Side-chain requirements for a minibinder against a WxL domain-containing protein

An unpaired strand edge poses a double chemical problem: its backbone needs hydrogen-bond partners, while the side chains around it need neighbours of matching shape and polarity. The WxL domain-containing protein of Lactococcus garvieae presents this problem to a 72-residue minibinder. All structures and binding outcomes described here are computed, not measured.

Target sequence: MEMKMNLKKKMSLFGIALACSGTLATAGNVFADSATAQDTPVTAKITVDKLPDTPDLPKPVPGNPDNDNTNNDNSKPVTSDAKVAFAYIPLAMTGSAAFTNNGGAASVPLSVSDAQGGHASSVGHVGVKDQTKEKNSWKLQAAFTTADAELAGSNITLEDGKVQMNDKGNLIALANAEVTAVANPTLTAAPTDILSADNTKSQYGVYDYQFKNAKLNVVDSAKVSAGDHAGTINWTLIDVPQP

Starting binder: GERRHFRFLAFIYANPEDQERNRALQALAARMAARGATPEQRRRLIELFEAVARGEVGEAFERRLRELEREV

Structure prediction before any mutation:
């Protein structure tokens, strides 16, 4: 097979390598320290499993109507062949309130949704794909910013944050706690940690940060005019391995 | 007293190209806040943020952005 370098076309040519991926049970560990593996001749290929370029979004959790069909319509998959990269992010968070002139601090529930507030869920997900099988120190961080002076000093809080493995859309517990999560982060303009890879353990897989019950915490509701207001959440991966 | 109905929208970004587009849209949002945008201009700004979030950022997006920038 002639390798012609168009990165996206190279990805689609992995369908040819799929015909060569015979047995996962005998797939060798290609790390330098795996030289002691039992030498049973494998007539199929020895391949290193590769995570999908576009991992599946989390499937609906049975019995949770907030998670039913919304993941595909309130989240955006991210395609990447990088060793550590985003897998998926929410599209938006939306909420509404009715304020009076009495003012004071107010907490506005937010849904994970599309930008019109459709496909709303109280549960959100951020996916990070790590293909290294190495002891990493990467972090996922989040920040909330707004150019809206009426919302000056506001923040966004998330609750019940946890990290799970996304195995083809099924969320399962991590086997080794190789990534840790912040349960109740407060998002401000300064980036804050959300996930941290534990550099004493190896990482491999699609790591899903699940959070619930996002809220916009408004400093003074008397300052907020009627109508539409906007802000931004930026998710950032830092200290990732070089490509 | 009369209640003020407030809607809030947070857009979510993860990659550098979307972050650049977000910075441009945030700068436009700041100009619109300072100069007093119409409700229609605010809706168009939100539609541009949504387009970035859905990955719909081609020539039509760039034209719509430039048109809104010229008005503000």
């Amino acid at each position: 097979m002639e390798m012609k370098m168009n990165l996206k076309k190279k990805m689609s040519l992995f369908g040819i390598a799929l015909a060569c991926s015979g047995t996962l049970a005998t797939a060798g560990n290609v790390f330098a320290d795996s030289a002691t593996a039992q030498d049973t001749p494998v007539t199929a290929k020895i391949t290193v499993d590769k995570l999908p370029d576009t991992p599946d979004l989390p499937k609906p959790v049975p019995g949770n109507p907030d998670n039913d069909n919304t993941n595909n319509d309130n989240s955006k998959p991210v395609t990447s062949d990088a060793k550590v990269a985003f897998a998926y992010i929410p599209l938006a968070m939306t909420g509404s309130a009715a304020f009076t002139n009495n003012g004071g601090a107010a907490s506005v529930p937010l849904s994970v949704s599309d930008a019109q507030g459709g496909h709303a869920s109280s549960v959100g997900h951020v996916g990070v794909k790590d293909q290294t099988k190495e002891k990493n120190s990467w972090k996922l961080q989040a920040a909330f910013t707004t150019a809206d002076a009426e919302l000056a000093g506001s923040n966004i809080t998330l609750e019940d944050g946890k990290v799970q493995m996304n195995d083809k859309g099924n969320l399962i517990a991590l086997a080794n706690a190789e990534v840790t999560a912040v349960a109740n982060p407060t998002l401000t303009a300064a980036p804050t940690d959300i996930l941290s890879a534990d550099n004493t353990k190896s990482q491999y897989g699609v790591y899903d940060y699940q959070f619930k019950n996002a809220k916009l915490n408004v400093v003074d509701s008397a300052k907020v005019s009627a109508g539409d207001h906007a802000g931004t959440i930026n998710w950032t991966l830092i200290d990732v391995p070089q490509p | 007293g009369e209640r003020r109905h407030f809607r809030f929208l947070a857009f979510i970004y993860a990659n550098p190209e979307d972050q650049e587009r977000n910075r441009a849209l945030q700068a436009l949002a700041a100009r619109m806040a300072a100069r007093g945008a119409t409700p229609e201009q605010r809706r168009r700004l939100i539609e541009l943020f949504e387009a970035v979030a859905r990955g719909e950022v081609g020539e039509a997006f760039e034209r719509r952005l430039r048109e809104l920038e010229r008005e503000v």

The binder lays a strand, residues 4 to 13, between target segments 93 to 99 and 227 to 235, pairing with both backbones. Its helices add contacts alongside. Each mutant is made from, and compared with, the best design so far, called the reference.

F8->S/A14->V/G55->E against the reference gives a predicted advantage to the reference. Binder F8 sits among target L110, F144, L151 and L216, a hydrophobic pocket that serine could hardly fill. In the binder's loops, A14 rests on target F86 and I89, and G55 grazes target K76. The mutant cannot be placed reliably, so an emptied pocket is only a plausible cause.

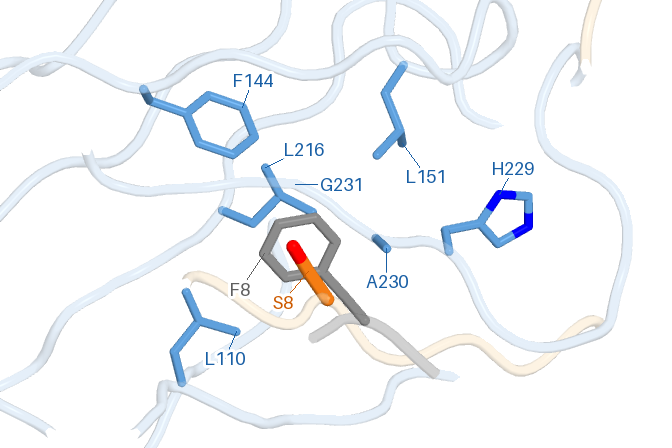
F8->S near target L110, F144, L151 and L216, with the old side chain gray, the new one orange and target residues blue. In every panel, a dashed line is a polar contact in that particular model; the text counts only contacts that most of the models share.

For H5->I/Q26->K, the computed verdict is a loss. Binder H5 pairs with the backbone of target G227, and Q26, in the first helix, hydrogen-bonds to target T232. Without a dependable model of the new complex, neither substitution can be singled out.

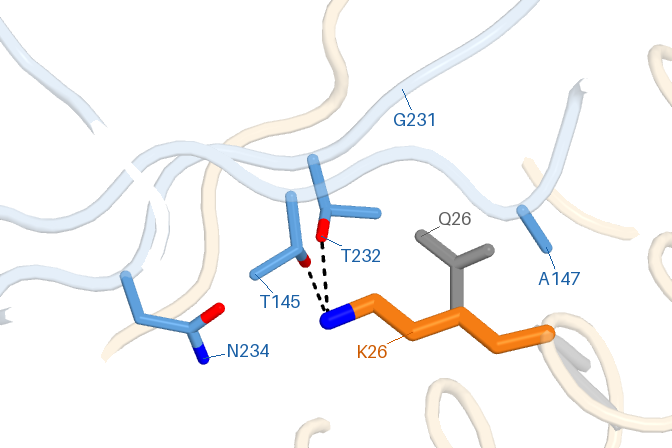
Q26->K near target T145, A147, T232 and N234.

Modelling suggests that, upon Y13->W/Q26->H/R42->E, the binder loses affinity. Binder Y13 and Q26 both meet target T232, while R42 in the second helix lies near target D228. Added bulk or repulsion between acids might contribute, but the mutant's position is uncertain.

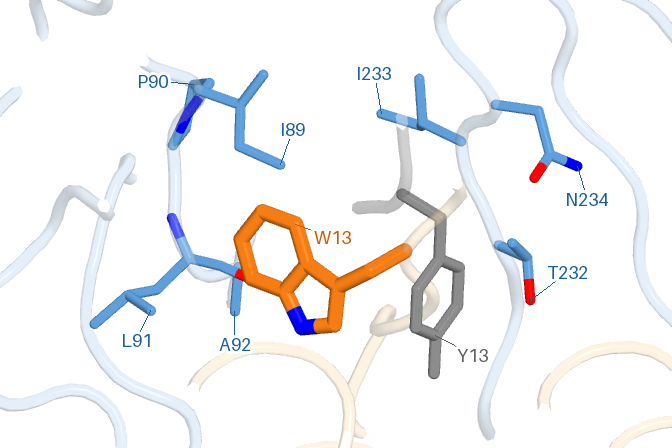
Y13->W, laid onto the earlier design's pose, near target I89, L91, T232 and I233.

R4->V/Q26->Y/I46->A is predicted to make a looser binder. Binder R4 hydrogen-bonds to target N101 and the backbone of T100, S221 and V224, which a valine side chain cannot do. The mutant also alters binder Q26, beside target T232, and I46, which has no lasting contact. No trustworthy complex emerges to separate these effects.

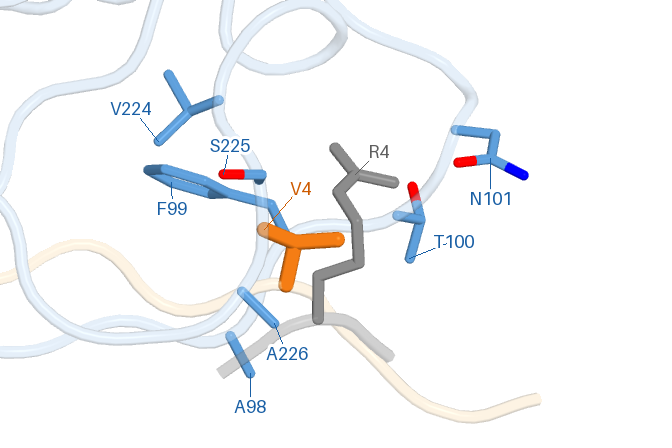
R4->V, laid onto the earlier design's pose, near target F99, T100, N101 and V224.

R4->K renders the binder about equally potent in predicted binding. Lysine gives up the bonds to target T100 and N101 but reaches the backbone of S221, A222 and V224. A long, positive hydrogen-bond donor seems to suit these carbonyls in either form. The reference keeps arginine.

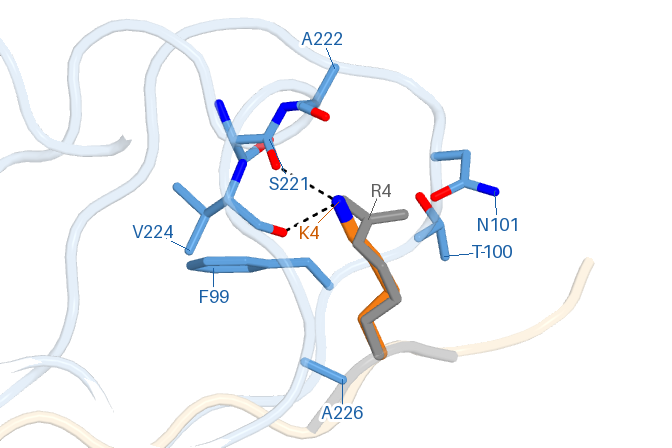
R4->K near target T100, N101, S221, A222 and V224.

If R7->A/F11->M is made, binding is expected to be compromised. Both positions lie in the binder's paired strand. Alanine cannot keep the R7 salt bridge to target D228, and methionine removes a ring where the strand pairs with target G231 and I233. Either may matter, and the mutant's placement is unresolved.

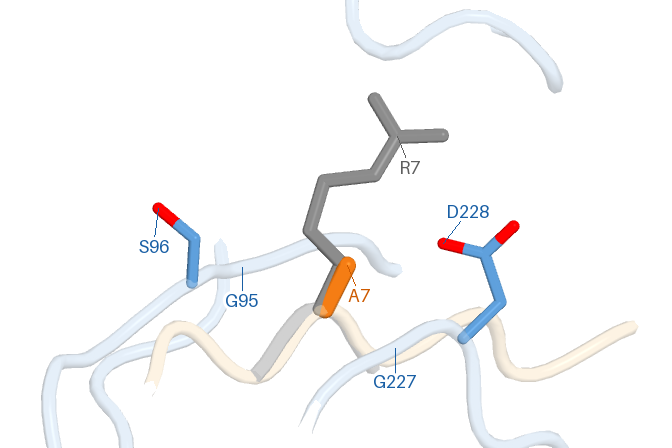
R7->A near target G95, S96, G227 and D228.

A53->I against the reference is a predicted tie. This position in the binder's second helix only brushes target L91 with either side chain, so the extra bulk apparently finds little to cover. Alanine stays.

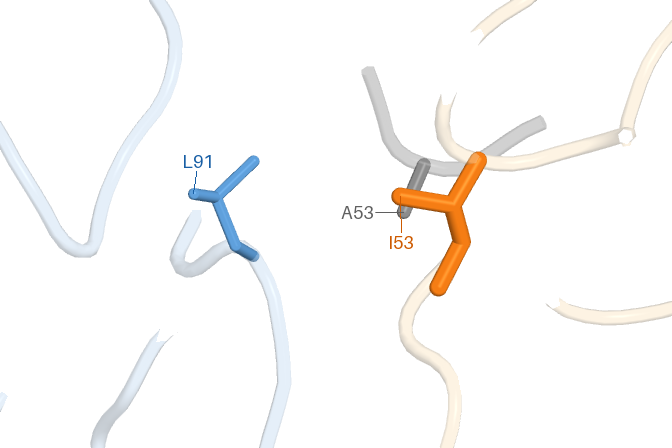
A53->I near target L91.

The computed verdict on F6->Y is a loss. Binder F6 nestles among target A97, F99, V108, L151 and V224. The mutant has no reliable bound structure, but the only difference is a hydroxyl, which this largely nonpolar pocket probably lacks the room or a partner to accept.

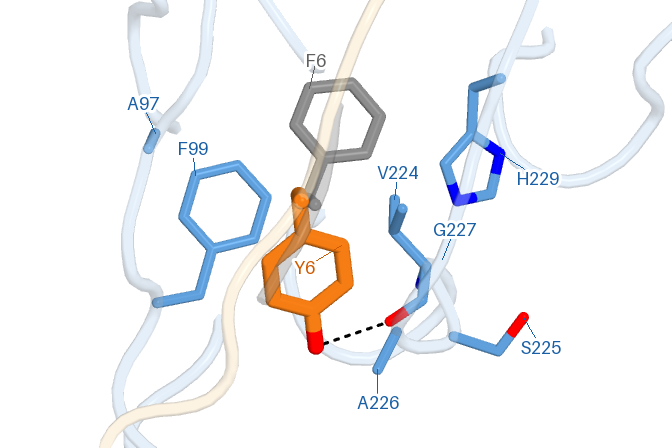
F6->Y near target A97, F99, V224 and H229.

Upon I12->Q, modelling suggests, the binder gains affinity. In the strand, isoleucine lies against target I89 through M93, I233 and W235. Glutamine keeps contact with P90, L91 and I233 and hydrogen-bonds to W235, while binder R7 gains a bond to the backbone of target Q116. The polar bonds may outweigh the lost packing. This mutant becomes the reference.

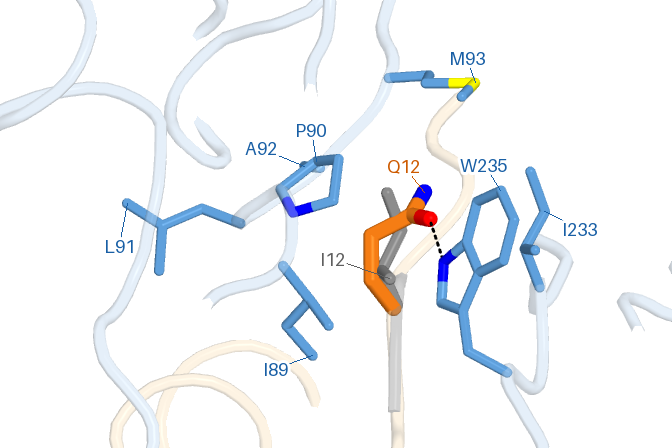
I12->Q near target P90, L91, I233 and W235.

Q26->I likely loosens binding, according to the prediction. In the current reference, binder Q26 hydrogen-bonds to target T145 and T232 and leans on T146 and A147. Isoleucine merely skims T145, and the missing polar contacts may explain the loss.

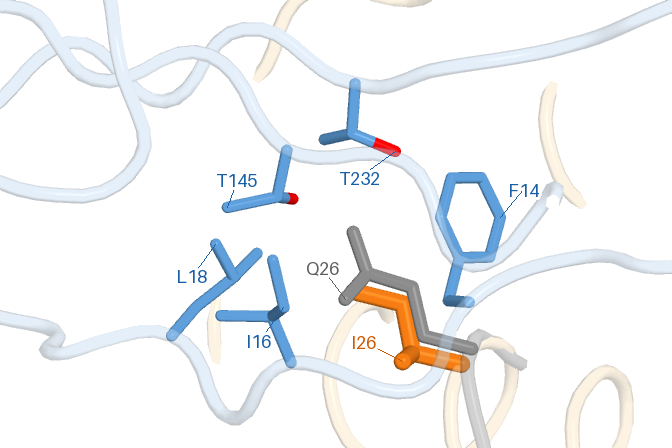
Q26->I, with the old binder laid onto the new pose, near target F14, I16, L18, T145 and T232.

A24->V/A60->E renders the binder more potent in predicted binding. Neither position, in the first and third helices respectively, touches the target consistently before or after. Binder Q12 gains contact with target A92 and binder R54 loses it with target L91, which does not explain the improvement. Both substitutions are carried forward.

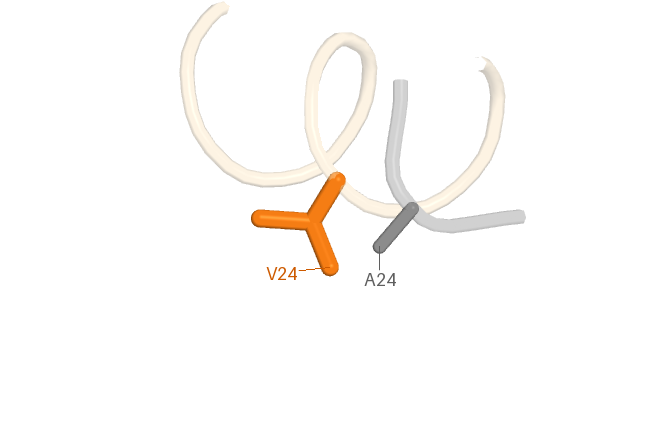
A24->V, with no target residue close enough to be drawn.

If Q26->I is made in this new reference, binding is again expected to suffer. Glutamine here bonds to target T232 and the backbone of A147, whereas isoleucine makes only glancing contacts. A regained salt bridge between binder R7 and target D228 apparently fails to compensate.

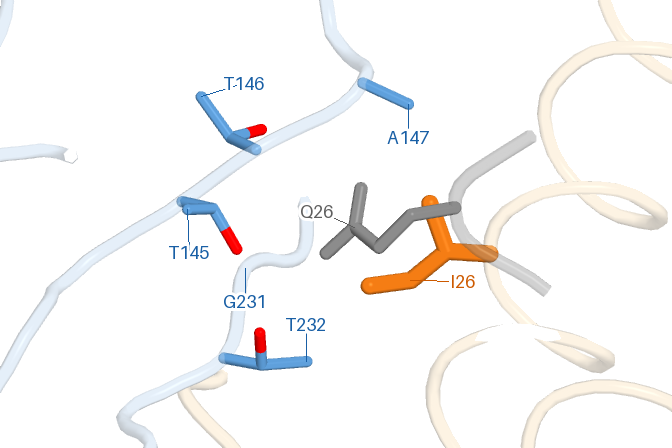
Q26->I near target T145, A147 and T232.

E20->A/E50->D against the reference gives a large predicted advantage to the mutant. Binder position 20, in the first helix, makes no persistent contact, and position 50, in the second, rests on target A115 with either acid. Binder R7 trades its bond to target Q116 for a salt bridge with target D228, which binder L9 now also touches. This shift may help, although neither substitution can be credited alone. Both enter the reference.

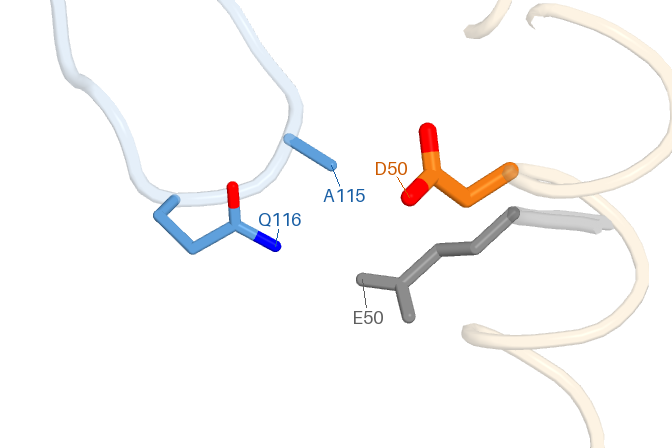
E50->D near target A115 and Q116.

For R3->Y/F8->M/Q19->E, the computed verdict is a heavy loss. Binder M8 preserves strand pairing but loses the ring's contacts with target I156, A230 and G231. In the first helix, E19 lacks glutamine's bond to the backbone of target W235, while Y3 in the loop adds contact with target T100. Poorer pocket filling and the missing bond are both plausible causes.

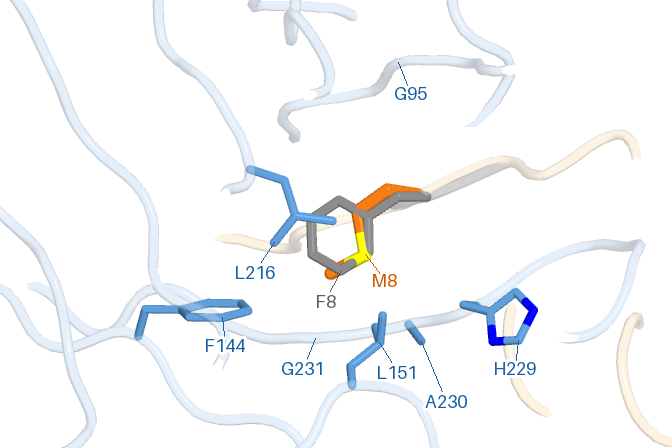
F8->M near target F144, L151, L216, A230 and G231.

Modelling suggests that, upon Y13->H/A30->D/R54->A, the binder loses much affinity. Binder H13 retains tyrosine's strand pairing and contact with target T232. Binder position 30 still only grazes target A147, and A54 gives up faint contacts with target L91 and D114 through Q116. Binder L9 and F11 lose some packing, but these modest changes do not clearly explain so large a drop.

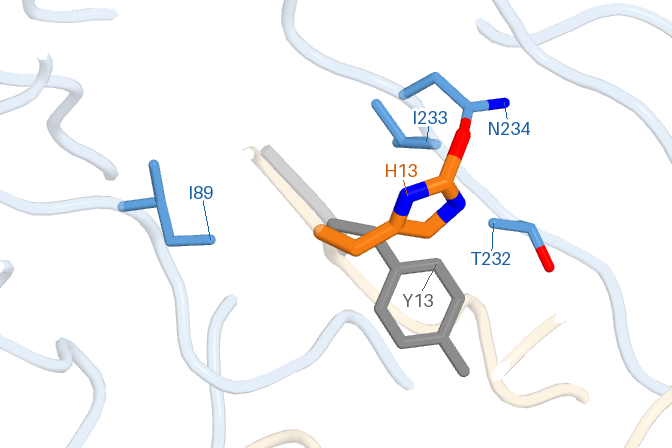
Y13->H near target I89, T232, I233 and N234.

R4->F/F8->R/A14->Y is predicted to make a far looser binder, with no credible bound arrangement. It removes the side-chain donors at binder position 4, puts a charge where F8 fills a hydrophobic pocket, and adds bulk against target F86 and I89. Any of these could be damaging.

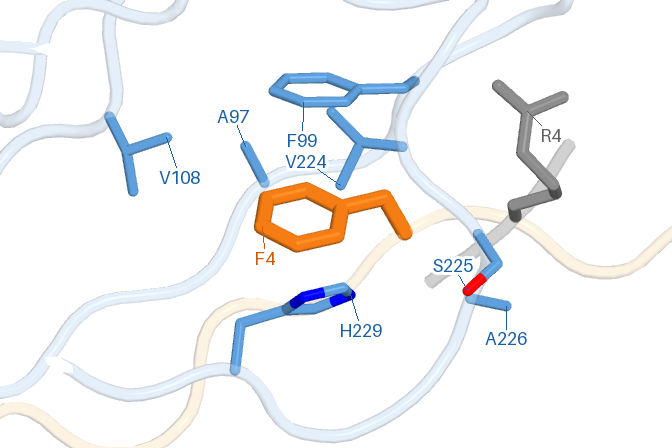
R4->F near target F99, V224, S225 and A226.

N15->D leaves predicted binding potency about the same. Neither side chain in this binder loop engages the target steadily, which is consistent with the neutral result. The substitution is not retained.

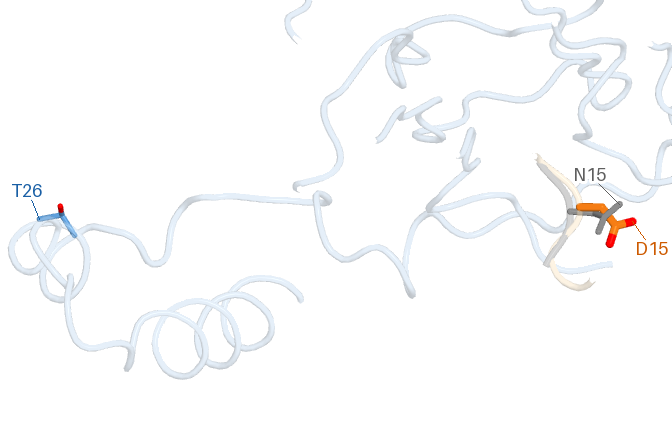
N15->D near target T26.

If N15->S/Q26->I/F49->Y is made, binding is expected to improve. Binder S15 remains free of lasting contacts, I26 exchanges glutamine's hydrogen bonds for packing against target T145, and Y49 in the second helix covers target A230 and T232 as phenylalanine does. Since Q26->I alone is unfavourable in earlier references, its companions or the changed background may account for the gain, but the contacts do not say which. All three are kept.

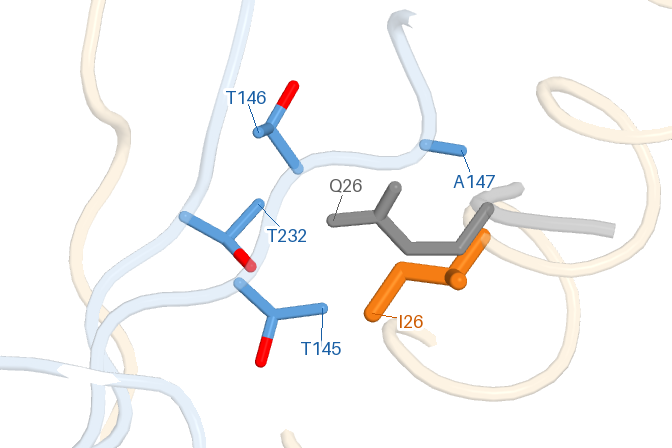
Q26->I near target T145, T146, A147 and T232.

This mutant is the best design overall and is predicted to bind far better than the starting binder. It carries I12->Q/N15->S/E20->A/A24->V/Q26->I/F49->Y/E50->D/A60->E.

Final binder: GERRHFRFLAFQYASPEDQARNRVLIALAARMAARGATPEQRRRLIELYDAVARGEVGEEFERRLRELEREV

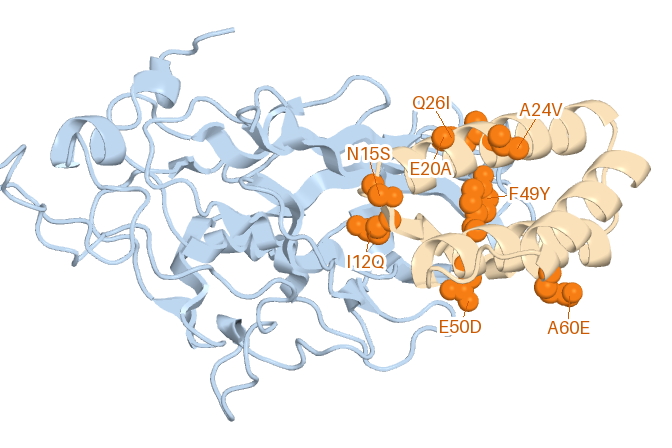
The final complex, with the target pale blue, the binder pale orange and side chains that differ from the start as orange spheres.

The predictions favour a binder whose strand pairs with the target along both edges and places phenylalanine at positions 6 and 8 in the hydrophobic pockets. Binder position 4 suits a long, positive donor, either arginine or lysine. Position 12 favours glutamine, which combines packing with a hydrogen bond to target W235. The best design also keeps R7 beside target D228, aromatic F11 and Y13, a small A14 and a hydrogen-bonding Q19, although these are tested only in combined mutants.

On the helices, the preferences are less separable. Glutamine is favoured over isoleucine at binder position 26 when nothing else changes, yet isoleucine is accepted alongside S15 and Y49. The pairs V24 with E60 and A20 with D50 are favoured even though only D50 steadily touches the target. The predictions argue against a hydroxyl on the ring at position 6 and, with the caution due to combined substitutions, against small, flexible or charged replacements at position 8 and nonpolar side chains at position 4.